The target, a polymerase nucleotidyl transferase domain-containing protein from Bacteroidota: MSKRMKNNNQIIEIIKNTAQEYLPDAEVLLFGSHARNEASTESDYDILLITKTKLSPKEKLPIRTKIRKSLLLIGIRSDILIQSKSEVDKKKKLPGHIVRKILREAILL

The starting binder, a 118-residue nanobody (VHH): QWQLVESGGGLVQAGGSLRLSCTASGFPLSLYSTGWYRQTAGNEREWVAFIGVKGSAYYADSVKGRFTISRDNAKNTVYLQMNSLKPEDTAVYYCATPDEFNDDSPSWGQGTPVTVSS

In silico complex, binder last:
Amino acid sequence: MSKRMKNNNQIIEIIKNTAQEYLPDAEVLLFGSHARNEASTESDYDILLITKTKLSPKEKLPIRTKIRKSLLLIGIRSDILIQSKSEVDKKKKLPGHIVRKILREAILL
Amino acid sequence: QWQLVESGGGLVQAGGSLRLSCTASGFPLSLYSTGWYRQTAGNEREWVAFIGVKGSAYYADSVKGRFTISRDNAKNTVYLQMNSLKPEDTAVYYCATPDEFNDDSPSWGQGTPVTVSS
Repeated sequence: MSKRMKNNNQIIEIIKNTAQEYLPDAEVLLFGSHARNEASTESDYDILLITKTKLSPKEKLPIRTKIRKSLLLIGIRSDILIQSKSEVDKKKKLPGHIVRKILREAILL
Repeated sequence: QWQLVESGGGLVQAGGSLRLSCTASGFPLSLYSTGWYRQTAGNEREWVAFIGVKGSAYYADSVKGRFTISRDNAKNTVYLQMNSLKPEDTAVYYCATPDEFNDDSPSWGQGTPVTVSS
């Protein structure tokens, strides 16, 4: 058995709690290679944060940066997307939109 | 200027305890998550403990149950309480925070050496 897979529960808990320190009401979803169990040791964690209210790009940037830097402190590289529930609801109806692909594989943390 | 200074290291017998301190000057630690790391000669730094901005604490499996991370905002200091020390805990211990001005690396202290003799 791989030692790396046995530690994923703590990593997942840290990702969820760190994100919610800055966005307390957000749903935190894991997607991408880690959600598909196809990740290598060098793979980034792909994270979707679904907020109740819409945030502007200017509001999103510092939040993404703070979460990413906190996770990097413990060796977790991450790519973070922030979308409101209303944005997700609209985009999931659009044919070919990336949000549809994300939601098919995403794991709620 | 922004600095992190570790202290509290030293020589201790196996089974003993030490408390390490990480004190910041020039910025408030309360705004940042903080990690403790350790390094032996010829090896990469190993993560030991992490405390989030709201106080959630996490530990490497090798130290869980023996080490406790905490923060005192009034003293601008993060602590690592190390109990039941083993010879394999011998290392230089470093603290780190996210760096406000560097997106790709944390801000590190200079380290405090810990030696655990049998």

The site was largely helical, with one stretch of the target running from Q10 to Y22 and another from R68 to I74. Target L73 and I74 offered a hydrophobic patch, covered by binder W47, F50, P98 and P106. Around it, the binder's CDR2 loop hydrogen-bonded to target Q10, N17 and E21, CDR1 to target S70, and CDR3 to target R68 and K69. Numbering is sequential along each chain and follows no antibody scheme.

Every structure and binding outcome here came from computation rather than experiment. Each candidate was built on, and compared with, the best design so far, called the template.

S33D+S56V seemed to diminish predicted affinity sharply. In the template, S33 of CDR1 hydrogen-bonded to target S70, while S56 of CDR2 only grazed target E21. The candidate could not be placed reliably on the target, so its contacts were unknown. Burying a charged aspartate may have been costly, but neither substitution was tried alone.

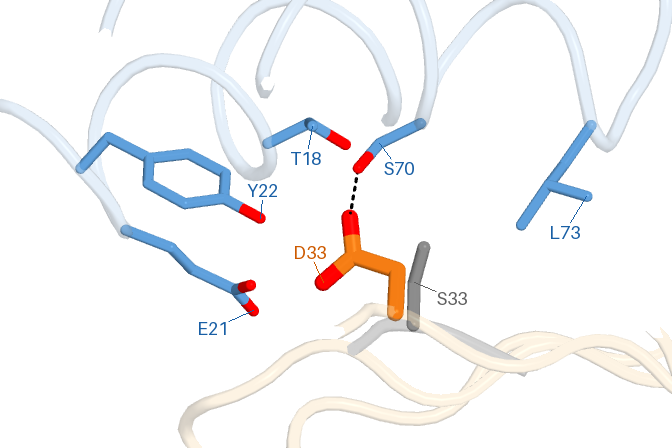
S33D near target S70 and L73, with the old side chain gray, the new one orange and target residues blue. Only one of the repeated predictions is pictured each time, with dashes for its possible hydrogen bonds; the text counts only contacts that most of the models share.

When Y59V was put into the binder, predicted affinity rose greatly. This CDR2 position hydrogen-bonded to target Q10 through the backbone with either side chain. Elsewhere, framework Y37 gained packing against target L73, and binder D103 lost its packing against target K69. These small shifts did not readily explain so large a gain. The candidate became the template.

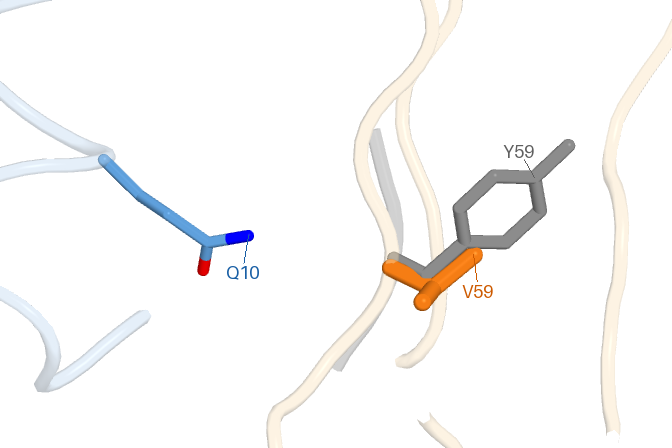
Y59V beside target Q10.

With P98E, the binder was predicted to rank far below the template. P98 in CDR3 had rested against target K69 and L73, and no dependable binding arrangement emerged with glutamate. A nearby lysine might seem to invite an acid, but the substitution probably put charge against the hydrophobic patch while removing proline's restraint on the loop.

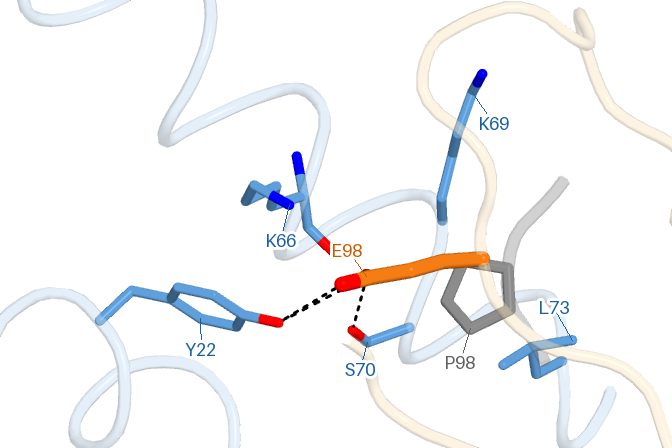
P98E among target K69, S70 and L73.

With F50M+D103W in place, modelled binding fell steeply. In CDR2, methionine kept the contacts of F50 with target L73 and I74 but no longer reached I14. In CDR3, tryptophan lay against target T65, R68 and K69, giving up the aspartate's salt bridges to the latter two and a backbone hydrogen bond to R68. Extra packing, here and elsewhere, apparently could not repay these losses.

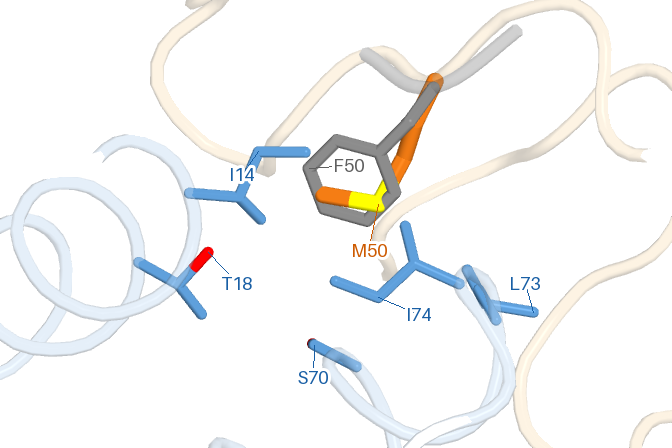
F50M facing target I14, L73 and I74.

The S56P+D99P candidate was expected to bind far less tightly than the template. P56 gained packing against target E21, while P99 in CDR3 exchanged a backbone hydrogen bond to target K69 for simple packing. Binder V53 lost its packing against target E21, and binder D103 lost both bonds to target R68, although neighboring D104 gained a salt bridge there. Proline lacks an amide hydrogen and restricts the backbone, so either loop may have been distorted.

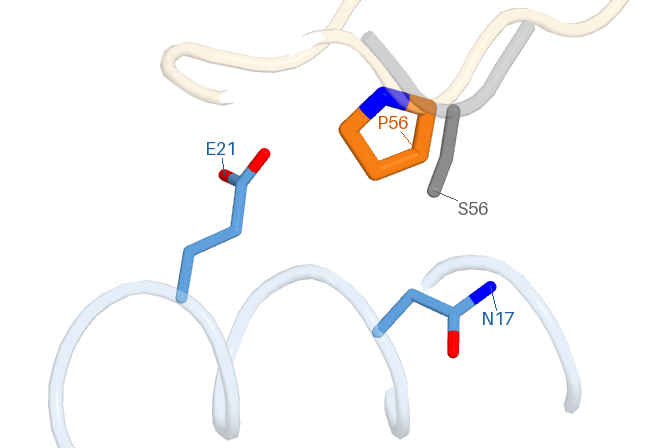
S56P near target N17 and E21.

F50Y came out about level with the template in predicted binding. Tyrosine preserved the ring's contacts with target I14, L73 and I74 and added a hydrogen bond to target T18. A new hydrogen bond must pay for stripping water from its partners, and this one perhaps only broke even. The template kept F50.

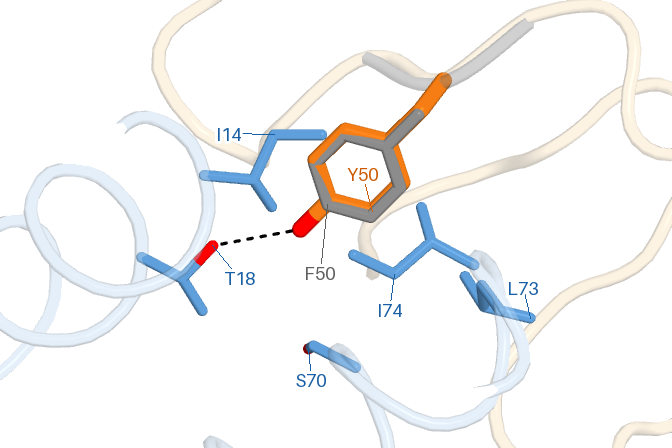
F50Y with target I14, T18, L73 and I74.

F50Y+P106V appeared to diminish computed affinity. Tyrosine made the same contacts as before, and valine in CDR3 touched target L72 as well as L73, which proline had already covered. Further contacts appeared elsewhere, including a salt bridge from binder D104 to target R68. Since F50Y alone was neutral, the loss pointed to P106V, at least in this pairing. Proline's rigidity may have been worth more than the added contacts.

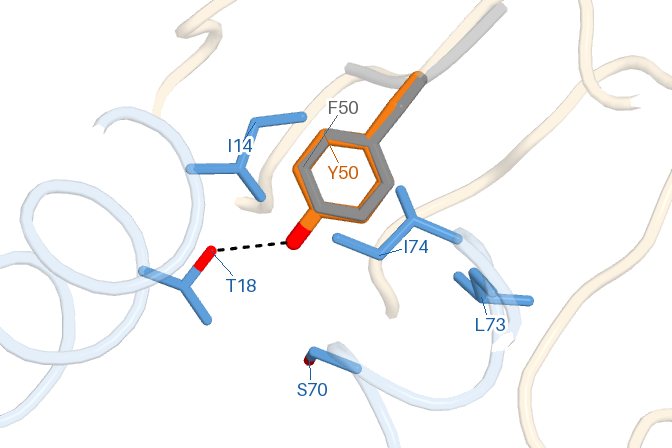
F50Y, from the F50Y+P106V pair, near target I14, T18 and L73.

When F101Y+D104R went into the binder, predicted affinity rose. Both CDR3 positions stayed at the fringe of the interface, with residue 101 skimming target K69 and residue 104 skimming target L72. The contacts therefore did not explain the gain, and neither substitution could be credited alone. Both joined Y59V in the template.

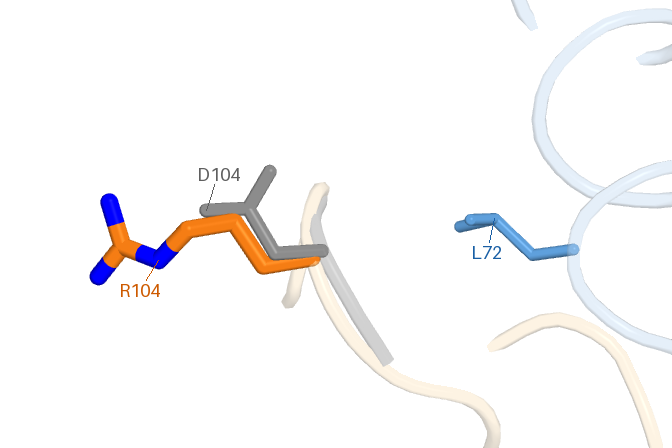
D104R beside target L72.

With V53K+A96I, the binder ranked above the template in modelled affinity. K53 in CDR2 kept the backbone hydrogen bond and packing with target E21 and extended to target Y22. At the base of CDR3, isoleucine settled against target L73, which alanine had scarcely reached. Lysine's long chain and positive charge plausibly suited an aromatic and an acidic neighbor, while isoleucine may have filled a hydrophobic gap. The pair was carried forward together.

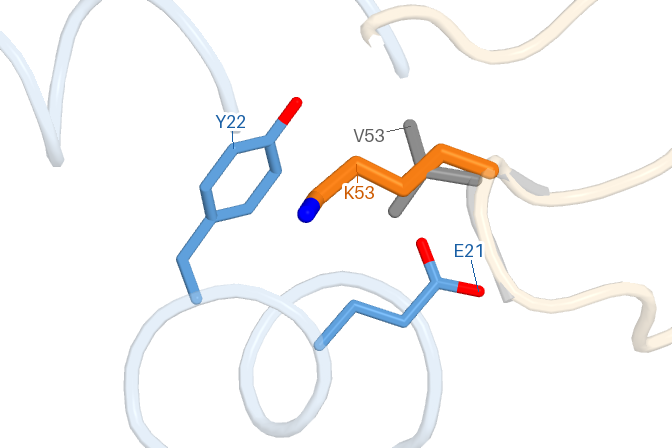
V53K alongside target E21 and Y22.

With S33W in place, predicted binding dropped sharply. The small serine had hydrogen-bonded to target S70, whereas the tryptophan candidate yielded no trustworthy model of the complex. The simplest inference was that this position had too little room for an indole ring.

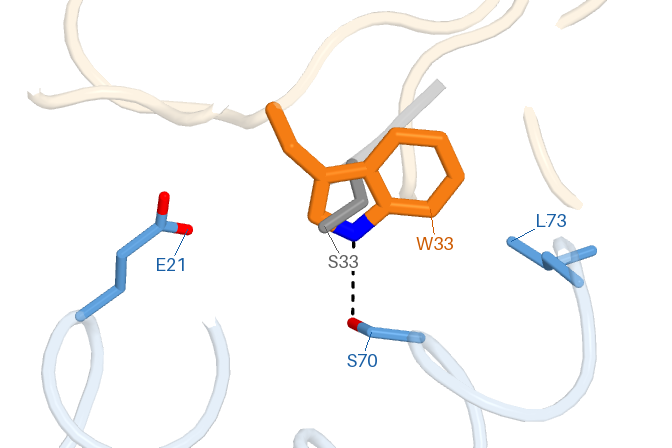
S33W near target E21, S70 and L73.

The T97M+D103W candidate was predicted to bind much less tightly than the template. Residue 97 in CDR3 remained marginal to target L73. Tryptophan at 103 leaned on target K69 and L72, but the salt bridge to K69 and the backbone hydrogen bond to target R68 were gone. Both candidates carrying D103W had thus fared very poorly, suggesting that this basic patch preferred an acid, although the substitution was never isolated.

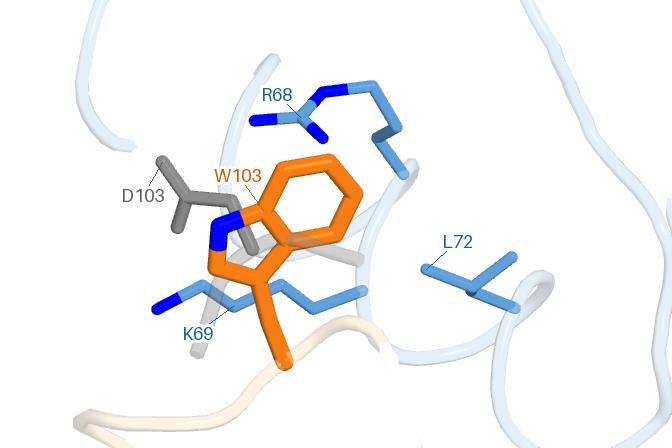
D103W against target R68, K69 and L72.

Y58L came out far behind the template in computed binding. Y58 in CDR2 had lain across target E13 and I14 while hydrogen-bonding to target N17. Leucine kept that packing and also touched target Q10, but could not supply the hydrogen bond. Binder D103 also lost its backbone bond to target R68. Hydrophobic bulk alone seemed a poor replacement for a ring with a polar tip.

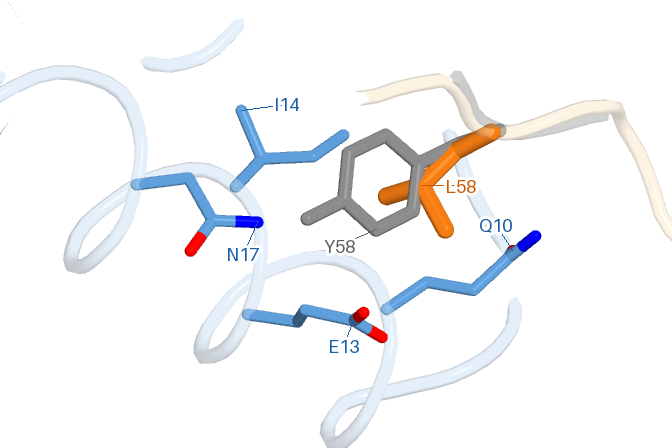
Y58L with target Q10, E13, I14 and N17.

S33A+T34A seemed to leave predicted affinity intact. Alanine at 33 lost the hydrogen bond to target S70 and only brushed that residue and L73, while its CDR1 neighbor at 34 stayed on the edge of target L73. The hydrogen bond thus looked dispensable, and small size probably mattered more at position 33. The template was unchanged.

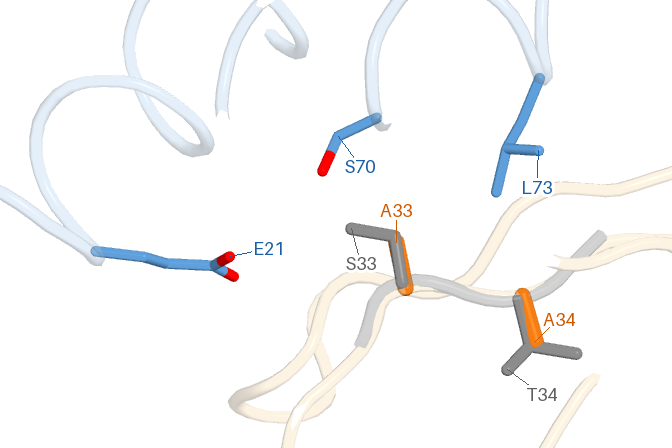
S33A+T34A near target E21, S70 and L73.

With S33K, the binder was expected to rank far below the template. Lysine replaced the serine that bonded to target S70, and the bound arrangement became too uncertain to read. Candidates with an acid, a base or an aromatic ring here had all fared very poorly, while alanine was tolerated. That pattern fitted a cramped position better than a preference for either charge.

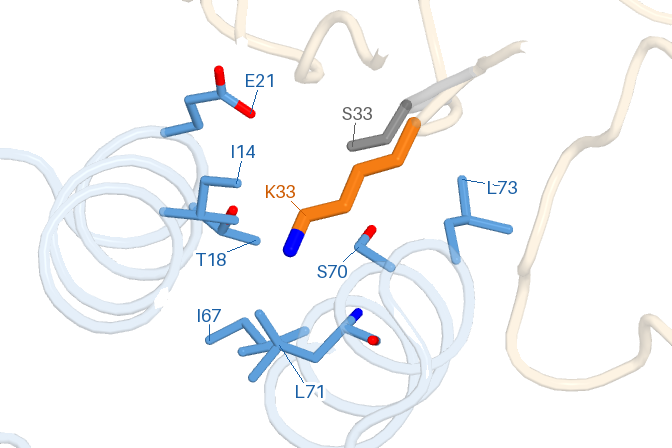
S33K laid onto the template's pose, near target T18, E21, S70 and L73.

With N102Q+S105M in place, modelled binding fell. In CDR3, Q102 gained a backbone hydrogen bond to target K69, and M105, like the serine before it, hardly met target L72. Between them, however, binder D103 lost its backbone bond to target R68 and its salt bridge to target K69. The substitutions may have done their harm by unsettling this neighbor.

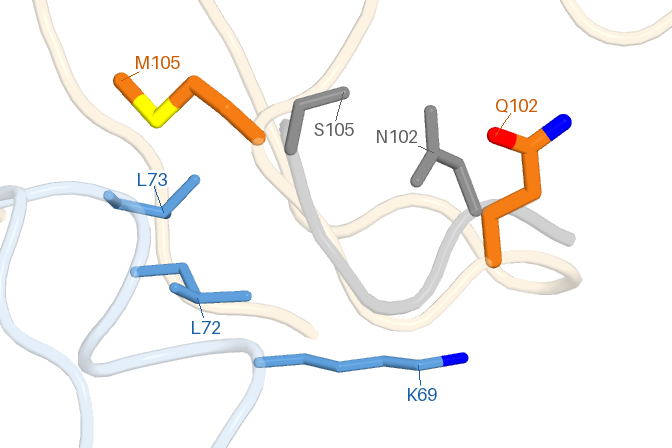
N102Q+S105M beside target K69, L72 and L73.

The S56G+Y58V candidate was predicted to bind less tightly than the template. Glycine gave up the serine's faint contact with target N17. Valine at 58 retained only target I14, losing E13 and the hydrogen bond to N17, and binder Y37 lost its packing against target L73. The direction agreed with Y58L, though the loss was smaller and the share due to glycine was unknown.

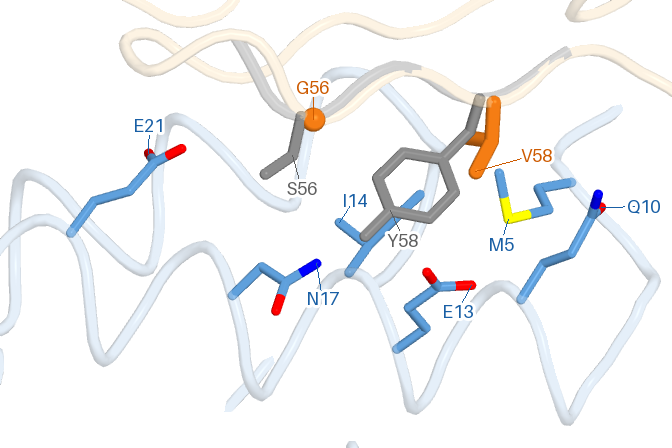
S56G+Y58V near target E13, I14, N17 and E21.

K53Y+I96W came out far behind the template in predicted affinity. K53 had engaged target E21 and Y22, and I96 had sat against target L73. With two large aromatic residues in their place, no reliable complex was obtained. Crowding was a plausible cause, but it could not be assigned to either position.

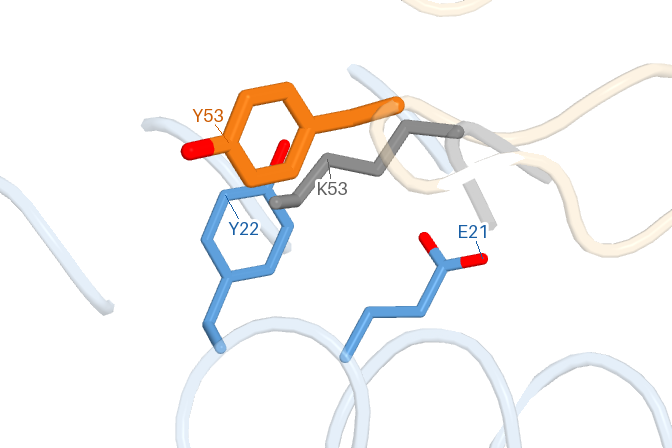
K53Y beside target E21 and Y22.

The best design overall carried V53K+Y59V+A96I+F101Y+D104R and was predicted to bind far better than the start: QWQLVESGGGLVQAGGSLRLSCTASGFPLSLYSTGWYRQTAGNEREWVAFIGKKGSAYVADSVKGRFTISRDNAKNTVYLQMNSLKPEDTAVYYCITPDEYNDRSPSWGQGTPVTVSS

Its confidently modelled interface also included the target's N-terminal loop. Framework residues E44 to W47 lay along target M1 to M5, with backbone hydrogen bonds to target K3, and binder D61 hydrogen-bonded to target N7.

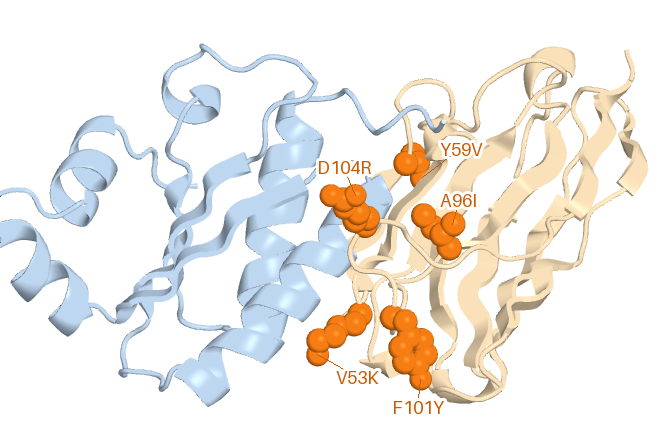
The whole final complex, with the target pale blue, the binder pale orange and side chains that differ from the start as orange spheres.

The predictions favored a binder that covered target I14, L73 and I74 with well-fitted, largely nonpolar side chains: phenylalanine or tyrosine at 50 and prolines at 98 and 106, supported by framework Y37 and W47. Around that core, they favored serine or alanine at 33 facing target S70, tyrosine at 58 reaching target N17, and aspartate at 103 beside target R68 and K69, with the backbone hydrogen bonds of CDR2 and CDR3 preserved. Valine was preferred to tyrosine at 59, whereas K53 with I96, and Y101 with R104, were supported only as pairs.

The predictions disfavored bulky or charged residues at 33, glutamate at 98 and aliphatic replacements at 58. They also went against pairs that put tryptophan at 103, prolines at 56 and 99, or large rings at 53 and 96. Added contacts were no guarantee of better predicted binding, especially when the existing bonds to target N17, R68 and K69 were lost.